A minibinder for a bacterial pyridoxamine 5'-phosphate oxidase domain protein

The surface this binder covers is a patch of strands, helices and loops where aromatic, aliphatic and charged side chains lie close together. It belongs to a bacterial pyridoxamine 5'-phosphate oxidase N-terminal domain-containing protein, and the sequence shown may be just one domain of it. The binder is a helical miniprotein of 70 residues.

Target: MVARLVREQPYAVLCTQGEGQPYGSLVALAVSDDLRSAVFATPITTRKYRLLCDCDHVALVIDSRSHSSADMMQIEAVTATGRARQVSPGADYEQEANLLVARHPQLELFVGSPTTALFHVDIIRYFHVTRFQEVRQWTLTRG

Starting binder: SDEEGNIEIDLSGMSDEEIIERILEALEKGEISVKKFMEILEGLSYELQLILRALASDFIDEYYIRNRNN

A model of the two together, with the target as the first chain:
């Protein structure tokens, strides 16, 4: 269930913070097949970039509201929490960029721009909420 | 040119990738205003609108904050 929602929703709200003040912004997202990581890209001139330089704690909120379902009781949401880091140039950059471009082919030129930063999110925990069933939580270990 | 200093952007013949790069660059450089950017979006495909809103979301948020508080 969570894997399907995460793979089907190409956008997420990125939650960052500065001096304790949360800030939410929209990102085009790609999540790894094993659900342990995600990637997104941003111009280095954005507020989200400035906030990420100072704090790597993030959340990603993904939901099904983009469907025009009349049944609001069927809306699902996933929050992924973790740590974001800027991807260094080189082979790792190419691999992470390919993940993002595979989901968002229109970003191929954008990820190659010298003023674009690519971020890798190490996802630590998922929270999944449905109307009737459960809050499920997965804690992902790094080791 | 217009009184806000917006340049004219001709998107004809551009691929989706080229449109994204050109519009976002113009916005980042201040060659077009957020207002002009939003007008350009209205003429684009739905998918392009979504991705450009995502990439420029911080600029859009700052524009509306400034203009809403006045």
């Amino acid at each position: 269930m969570v894997a399907r929602l995460v793979r089907e929703q190409p956008y997420a709200v990125l939650c960052t913070q500065g001096e304790g003040q949360p800030y939410g912004s929209l990102v085009a997202l790609a999540v790894s097949d094993d659900l342990r990581s995600a990637v997104f890209a941003t111009p280095i001139t954005t507020r989200k970039y400035r906030l990420l330089c100072d704090c790597d704690h993030v959340a990603l909120v993904i939901d099904s509201r983009s469907h025009s379902s009349a049944d609001m009781m069927q809306i699902e949401a996933v929050t992924a929490t973790g740590r974001a880091r800027q991807v260094s140039p080189g082979a790792d950059y190419e691999q992470e960029a390919n993940l993002l471009v595979a989901r968002h082919p229109q970003l191929e030129l954008f990820v190659g721009s010298p003023t674009t930063a690519l971020f890798h999110v190490d996802i630590i925990r998922y929270f999944h909420v449905t109307r009737f069933q459960e809050v499920r939580q997965w804690t992902l270990t790094r080791g | 040119s217009d009184e806000e200093g917006n340049i004219e952007i001709d998107l004809s013949g551009m691929s989706d990738e080229e449109i994204i790069e050109r519009i976002l660059e113009a916005l980042e450089k201040g060659e077009i205003s957020v207002k002009k950017f939003m007008e350009i979006l209205e003429g684009l495909s739905y998918e392009l609108q979504l991705i450009l809103r995502a990439l420029a979301s911080d600029f859009i948020d700052e524009y509306y904050i400034r203009n809403r508080n006045n």

Every structure and every effect on binding described here is computed rather than measured. Each candidate is made from the best design so far, called the template, and is compared with it. A substitution is carried forward only when its candidate becomes the new template.

Q: In what direction, if any, does I65E move predicted binding?

A: In neither direction; it stays about where it is. A hydrophobic side chain in the binder's third helix becomes an acidic one, but neither version can be placed reliably on the target, so there are no contacts to compare. The starting binder remains the template.

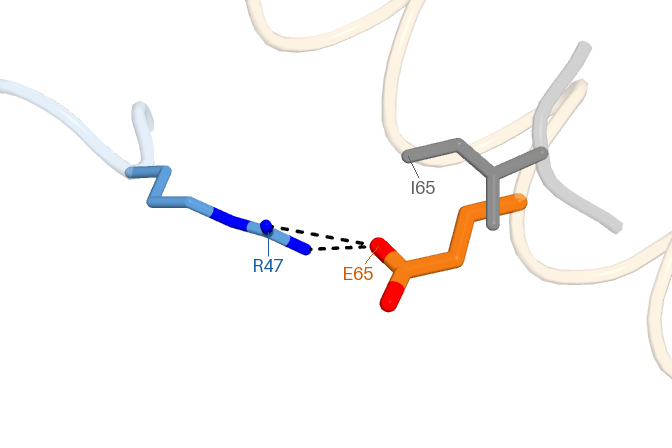
I65E near target R47, with the old side chain in gray, the new in orange and the target in blue. Each close-up shows one of several predicted models, with close polar atoms joined by dashes; the text goes by what most predictions agree on, which may be fewer bonds.

Q: Does D58H reduce the binder's predicted affinity?

A: Yes, it seems to decrease. Histidine replaces a small, negatively charged side chain in the third helix with a ring. The binding arrangement is uncertain both before and after, so contacts cannot explain the decline. The template keeps D58.

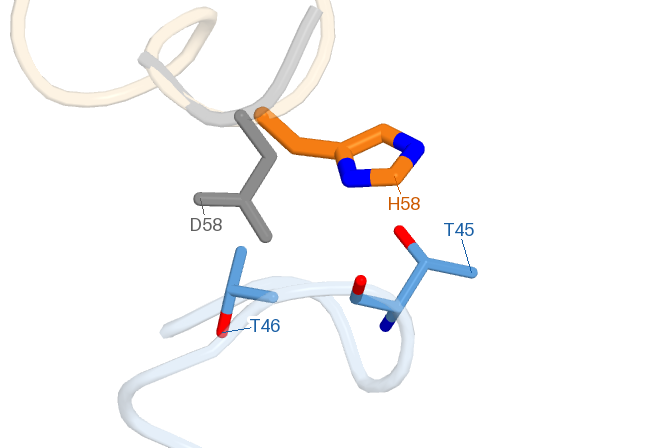
D58H with target T45 and T46, the old binder laid onto the new pose.

Q: Is the D61N candidate expected to bind less or more avidly than the template?

A: Far more avidly. The binder, previously hard to place, now takes a defined position, with N61 in its third helix hydrogen bonding to target Y23. Asparagine is about the size of aspartate, but it is neutral and can donate a hydrogen bond, and either property may help. This candidate becomes the template.

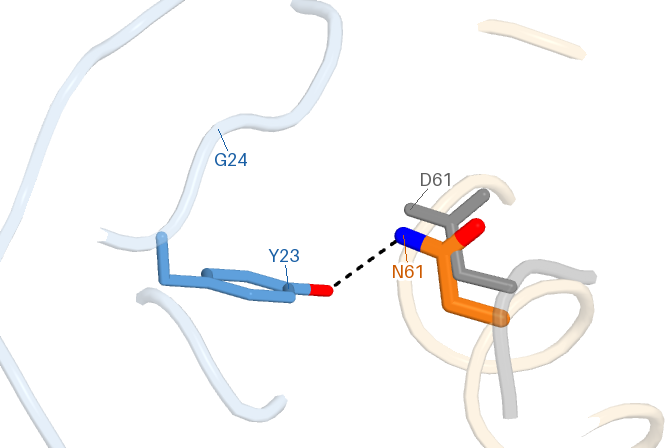
D61N with target Y23 and G24.

Q: D58M: good or bad for binding?

A: Bad; predicted binding drops sharply. In the new template, binder D58 nestles against target Y23, T46, R47 and K48. It hydrogen bonds to Y23 and to the backbone of R47 and K48, and forms a salt bridge with K48. Methionine has no carboxylate to do this work, which probably explains why the candidate has no dependable placement.

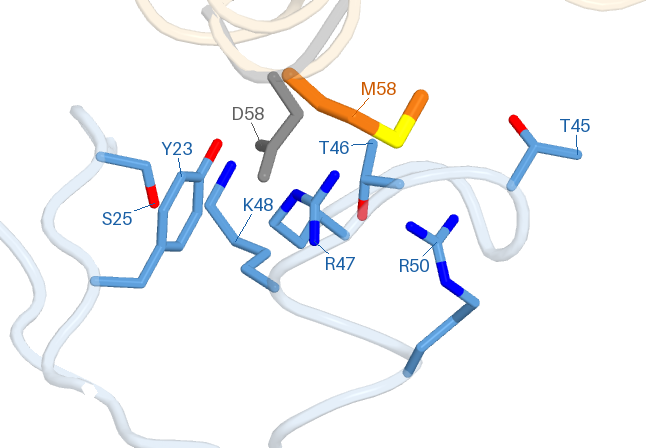
D58M laid onto the template's pose, with target residues including Y23, T46, R47 and K48.

Q: Which way, if any, does D58G move modelled binding?

A: Steeply downward. Glycine removes the side chain that links the binder to target Y23, R47 and K48, and the binder's position becomes uncertain. Its flexibility may also loosen the third helix.

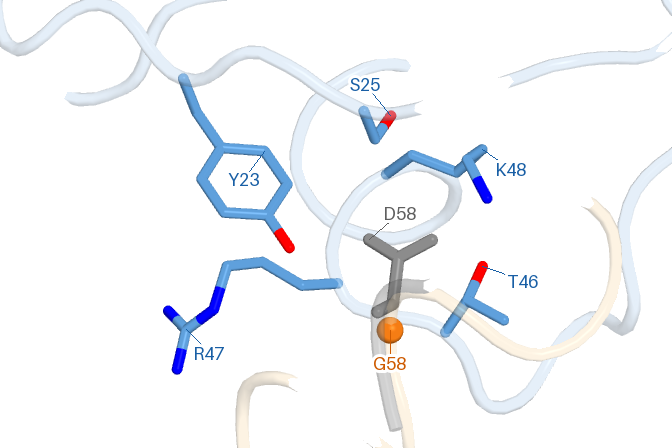
D58G with target Y23, S25, T46, R47 and K48.

Q: Does E17D lower the computed affinity?

A: Yes, it appears to fall. In the binder's first helix, both glutamate and the shorter aspartate touch target Q106 and L109 and hold a negative charge near target E108. Elsewhere, binder I51 gains contact with target A28 and Q106, while binder E62 loses its salt bridge to target R50. That loss, or aspartate's poorer fit to a helix, may contribute, but the local contacts show no cause.

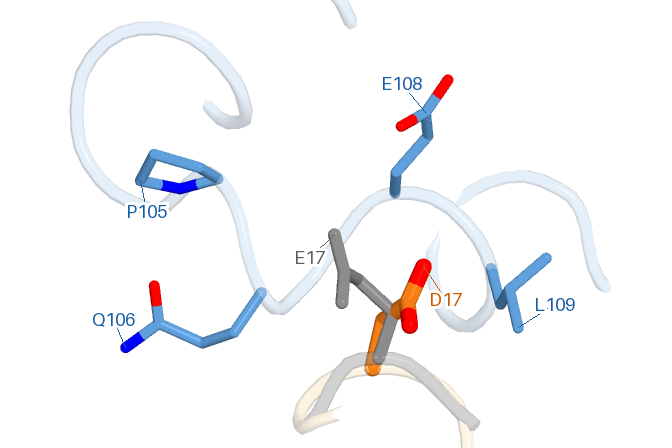
E17D with target P105, Q106, E108 and L109.

Q: Should we expect the D58Q candidate to bind less or more avidly than the template?

A: Much less avidly, and with no well-defined position on the target. Glutamine can form hydrogen bonds, but it is longer than aspartate and uncharged. Polarity alone apparently cannot replace the fit of D58 against target Y23, R47 and K48.

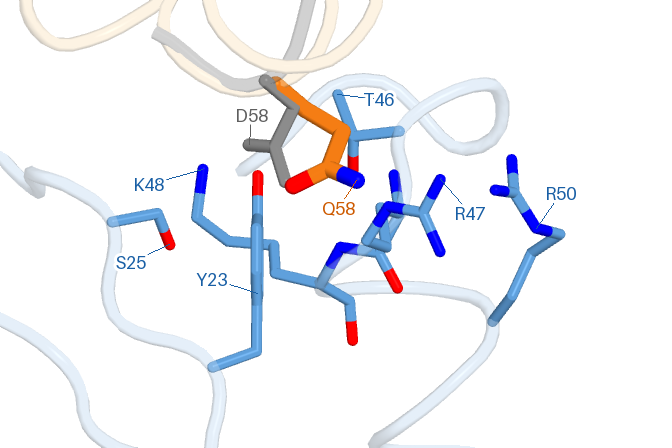
D58Q laid onto the template's pose, with target residues including Y23, R47, K48 and R50.

Q: A54I together with L55Q: good or bad for binding?

A: Bad; modelled binding falls a long way, and the binder cannot be placed with confidence. In the template's third helix, A54 rests against target Y11 and L26, and L55 against target F110. Isoleucine may crowd the first site, and glutamine may spoil the hydrophobic contact at the second. Since they arrive together, their effects cannot be separated.

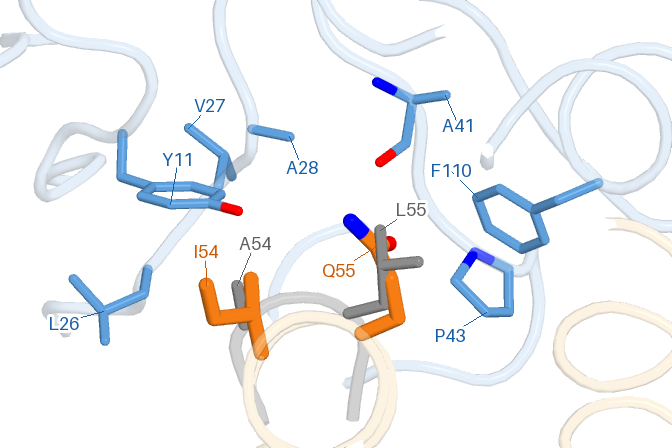
A54I and L55Q with target residues including Y11, L26 and F110.

Q: In what direction, if any, does F59G shift predicted binding?

A: Far downward. The ring of F59, in the binder's third helix, lies against target P43, T45 and T46. With glycine there, no reliable complex emerges, plausibly because that surface is left uncovered and the helix is less stable.

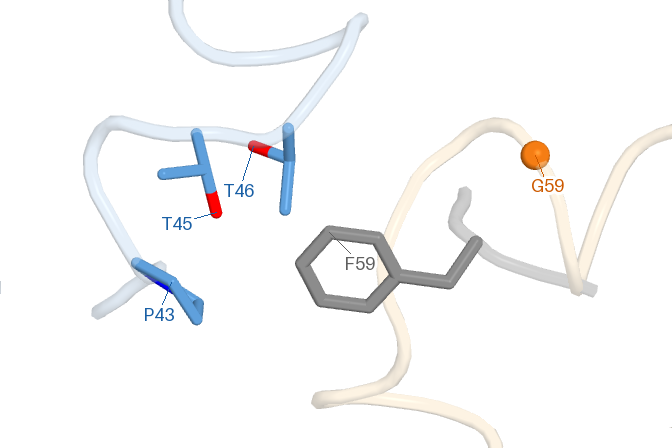
F59G with target P43, T45 and T46.

Q: Does E18L reduce the predicted affinity?

A: No, it seems steady. This residue in the binder's first helix touches target L109 as either glutamate or leucine. A hydrophobic partner looks suitable for L109, yet it adds no new contact, and the template keeps E18.

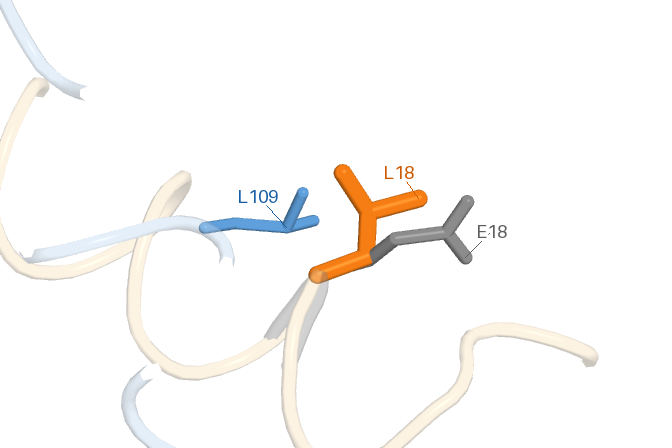
E18L with target L109.

Q: Is the D58A candidate predicted to bind less or more avidly than the template?

A: Far less avidly, and its placement is unresolved. Alanine suits a helix well, so flexibility is unlikely to be the whole story of the earlier glycine result. The likelier common cause is the loss of aspartate's bonds to target Y23, R47 and K48.

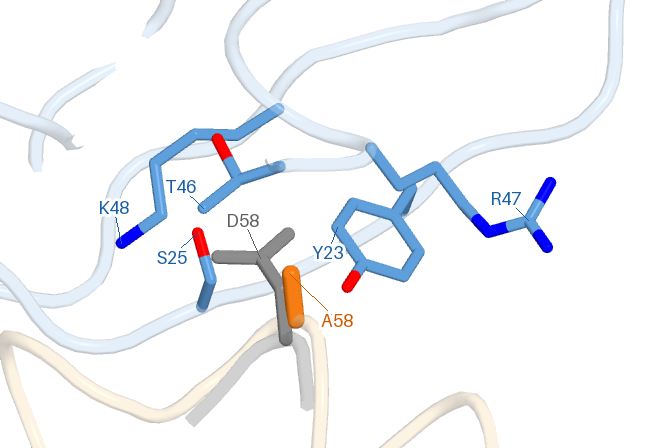
D58A with target Y23, S25, T46, R47 and K48.

Q: How about I51W: good or bad for binding?

A: Bad; computed binding drops heavily. I51, in the binder's third helix, sits against target Y11 and L107. Tryptophan is also hydrophobic, but the candidate finds no settled position, suggesting that the double ring is too bulky for this space.

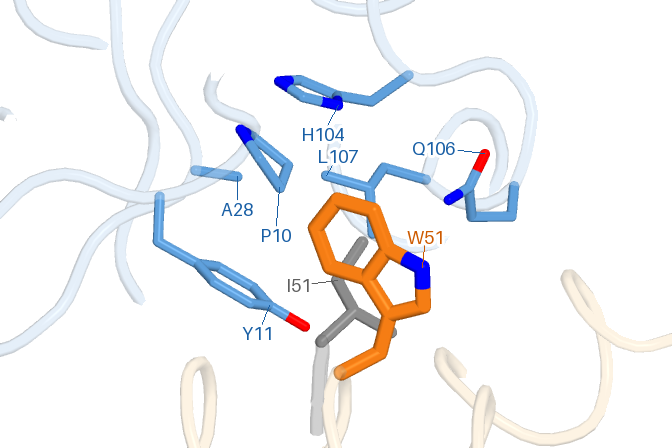
I51W with target residues including Y11, H104, Q106 and L107.

Q: Where, if anywhere, does A54W take predicted binding?

A: A long way down. The binder's small alanine fits against target Y11 and L26, whereas tryptophan leaves the complex poorly defined. A large side chain here probably holds the helix away from the target's strands.

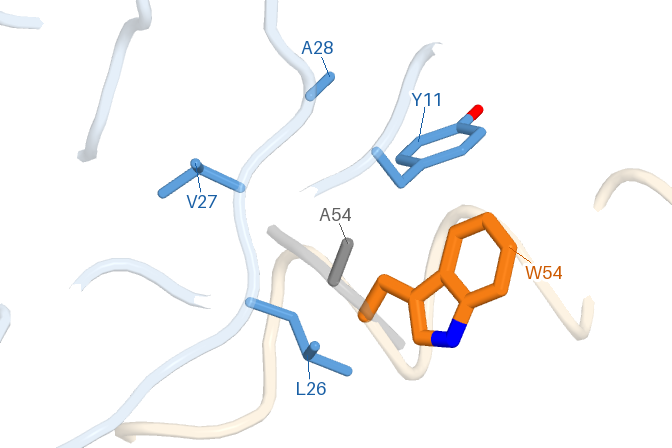
A54W with target Y11, L26, V27 and A28.

Q: Does L24M weaken the modelled affinity?

A: No, it seems to increase greatly. Both leucine and methionine reach from the binder's first helix to target F110. Elsewhere, binder A54 picks up target V27, and binder F59 loses touch with target T45. Flexible, sulfur-containing methionine may fit the aromatic ring better, although these modest contact changes do not explain so large a gain. This candidate, carrying D61N and L24M, becomes the template.

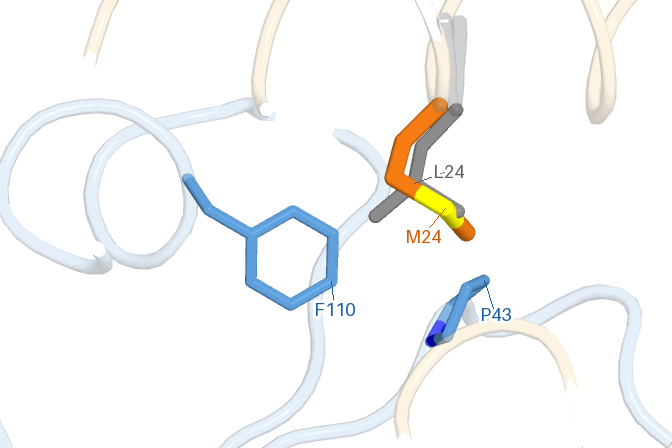
L24M with target P43 and F110.

Q: With both I51L and D58A, is the candidate expected to bind less or more avidly than the template?

A: Much less avidly. Binder L51 keeps isoleucine's contacts with target Y11, Q106 and L107, and adds target H104 and a backbone hydrogen bond to Y11. Binder A58 still touches target T46 and K48, but aspartate's hydrogen bonds and salt bridge are gone, as is a salt bridge from binder E62 to target R47. D58A is the likelier cause, given its earlier result alone, though the effect of I51L is not isolated.

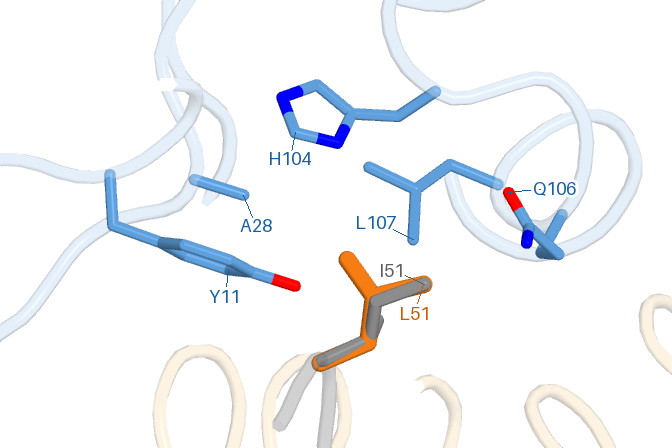
I51L with target Y11, A28, H104, Q106 and L107.

Q: E17A together with I20V: good or bad for binding?

A: Good; predicted affinity rises. In the binder's first helix, A17 retains the contacts with target Q106 and L109, and V20 the one with Q106. Binder I51 also gains target A28. Alanine removes a negative charge near target E108, which may relieve repulsion that E17D left in place, but neither substitution can take the credit alone. Both enter the template.

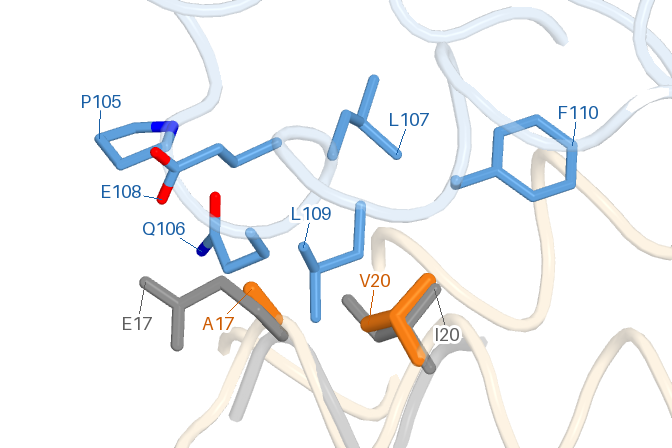
E17A and I20V with target residues including Q106, E108 and L109.

Q: In what direction, if any, does E21G move computed binding?

A: No direction; it roughly stays put. E21, in the binder's first helix, leans on target L109, while glycine makes no lasting contact with the target. That contact appears dispensable, but removing it brings no gain, so the template keeps E21.

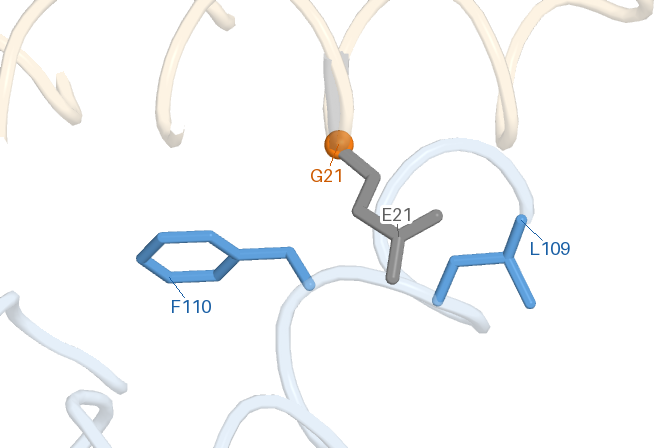
E21G with target L109 and F110.

Q: Does I51Y reduce the expected affinity?

A: Yes, it seems to decrease. In the current template, I51 touches target A28, H104, Q106 and L107, and its backbone hydrogen bonds to target Y11. Tyrosine touches all of these and adds hydrogen bonds to H104 and Q106, while binder E21 gains target F110. However, the backbone bond disappears, along with binder V20's contact with Q106 and binder S57's hydrogen bond to target K48. The ring may shift the binder enough to cost more than it adds.

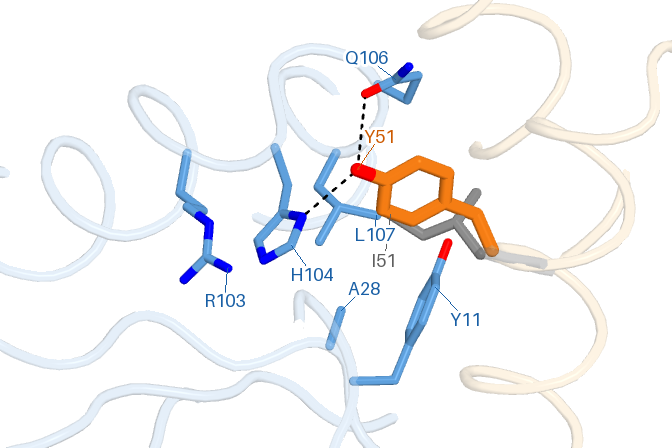
I51Y with target residues including Y11, A28, H104 and Q106.

Q: Is the I51M candidate predicted to bind less or more avidly than the template?

A: About equally avidly. Methionine keeps the backbone hydrogen bond to target Y11 and the contacts with target A28, H104 and L107, trading Q106 for added contact with Y11. The same binder V20 and S57 interactions vanish as with tyrosine, so those losses alone probably do not explain tyrosine's decline. A flexible chain may simply adapt better than a ring. The template keeps I51.

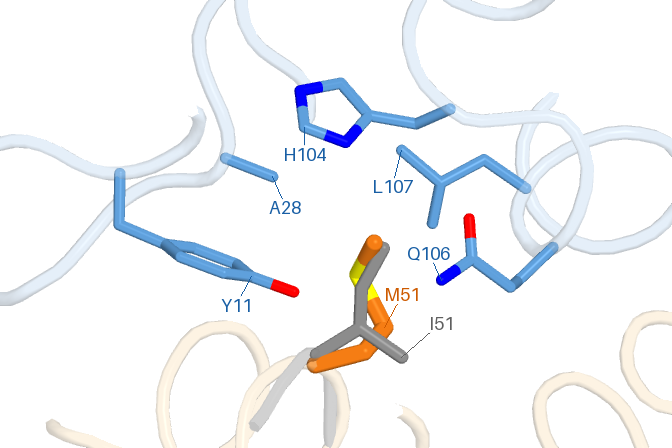
I51M with target Y11, A28, H104, Q106 and L107.

The best design overall carries E17A, I20V, L24M and D61N. It is predicted to bind far better than the starting binder, with a confidently modelled interface.

Final binder: SDEEGNIEIDLSGMSDAEIVERIMEALEKGEISVKKFMEILEGLSYELQLILRALASDFINEYYIRNRNN

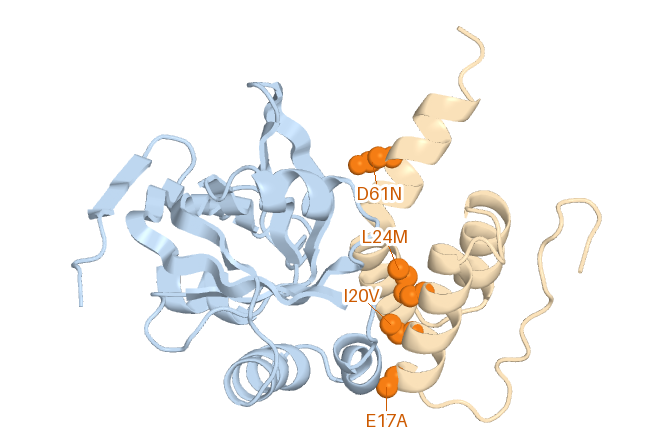
The whole final complex, with the target in pale blue, the binder in pale orange and the side chains that differ from the start as orange spheres.

Against this target, the predictions favor a third helix with a precise polar anchor. Aspartate at binder position 58 engages target Y23 and both the backbone and the charge of K48, and every replacement tried lowers predicted binding. Nearby, position 61 does much better with neutral asparagine, bonded to Y23, than with aspartate. Binder S57 and E62 add polar links to target K48 and R47, respectively, though neither is tested directly.

Along the same helix, the predictions favor hydrophobic side chains of matching size: isoleucine or methionine at 51 against target A28, H104 and L107, a small alanine at 54 against target Y11, L26 and V27, and phenylalanine at 59 against target T46. Leucine at 55 covers target L107 and F110, although it is only tested in a pair. On the first helix, they favor methionine at 24 against F110, and the combination of alanine at 17 and valine at 20 beside target Q106. Positions 18 and 21 tolerate the substitutions tried.

The changes to avoid, according to these predictions, are removing the aspartate at 58, putting large aromatic rings at 51 or 54, combining isoleucine at 54 with glutamine at 55, stripping 59 to glycine, and placing aspartate at 17 near target E108.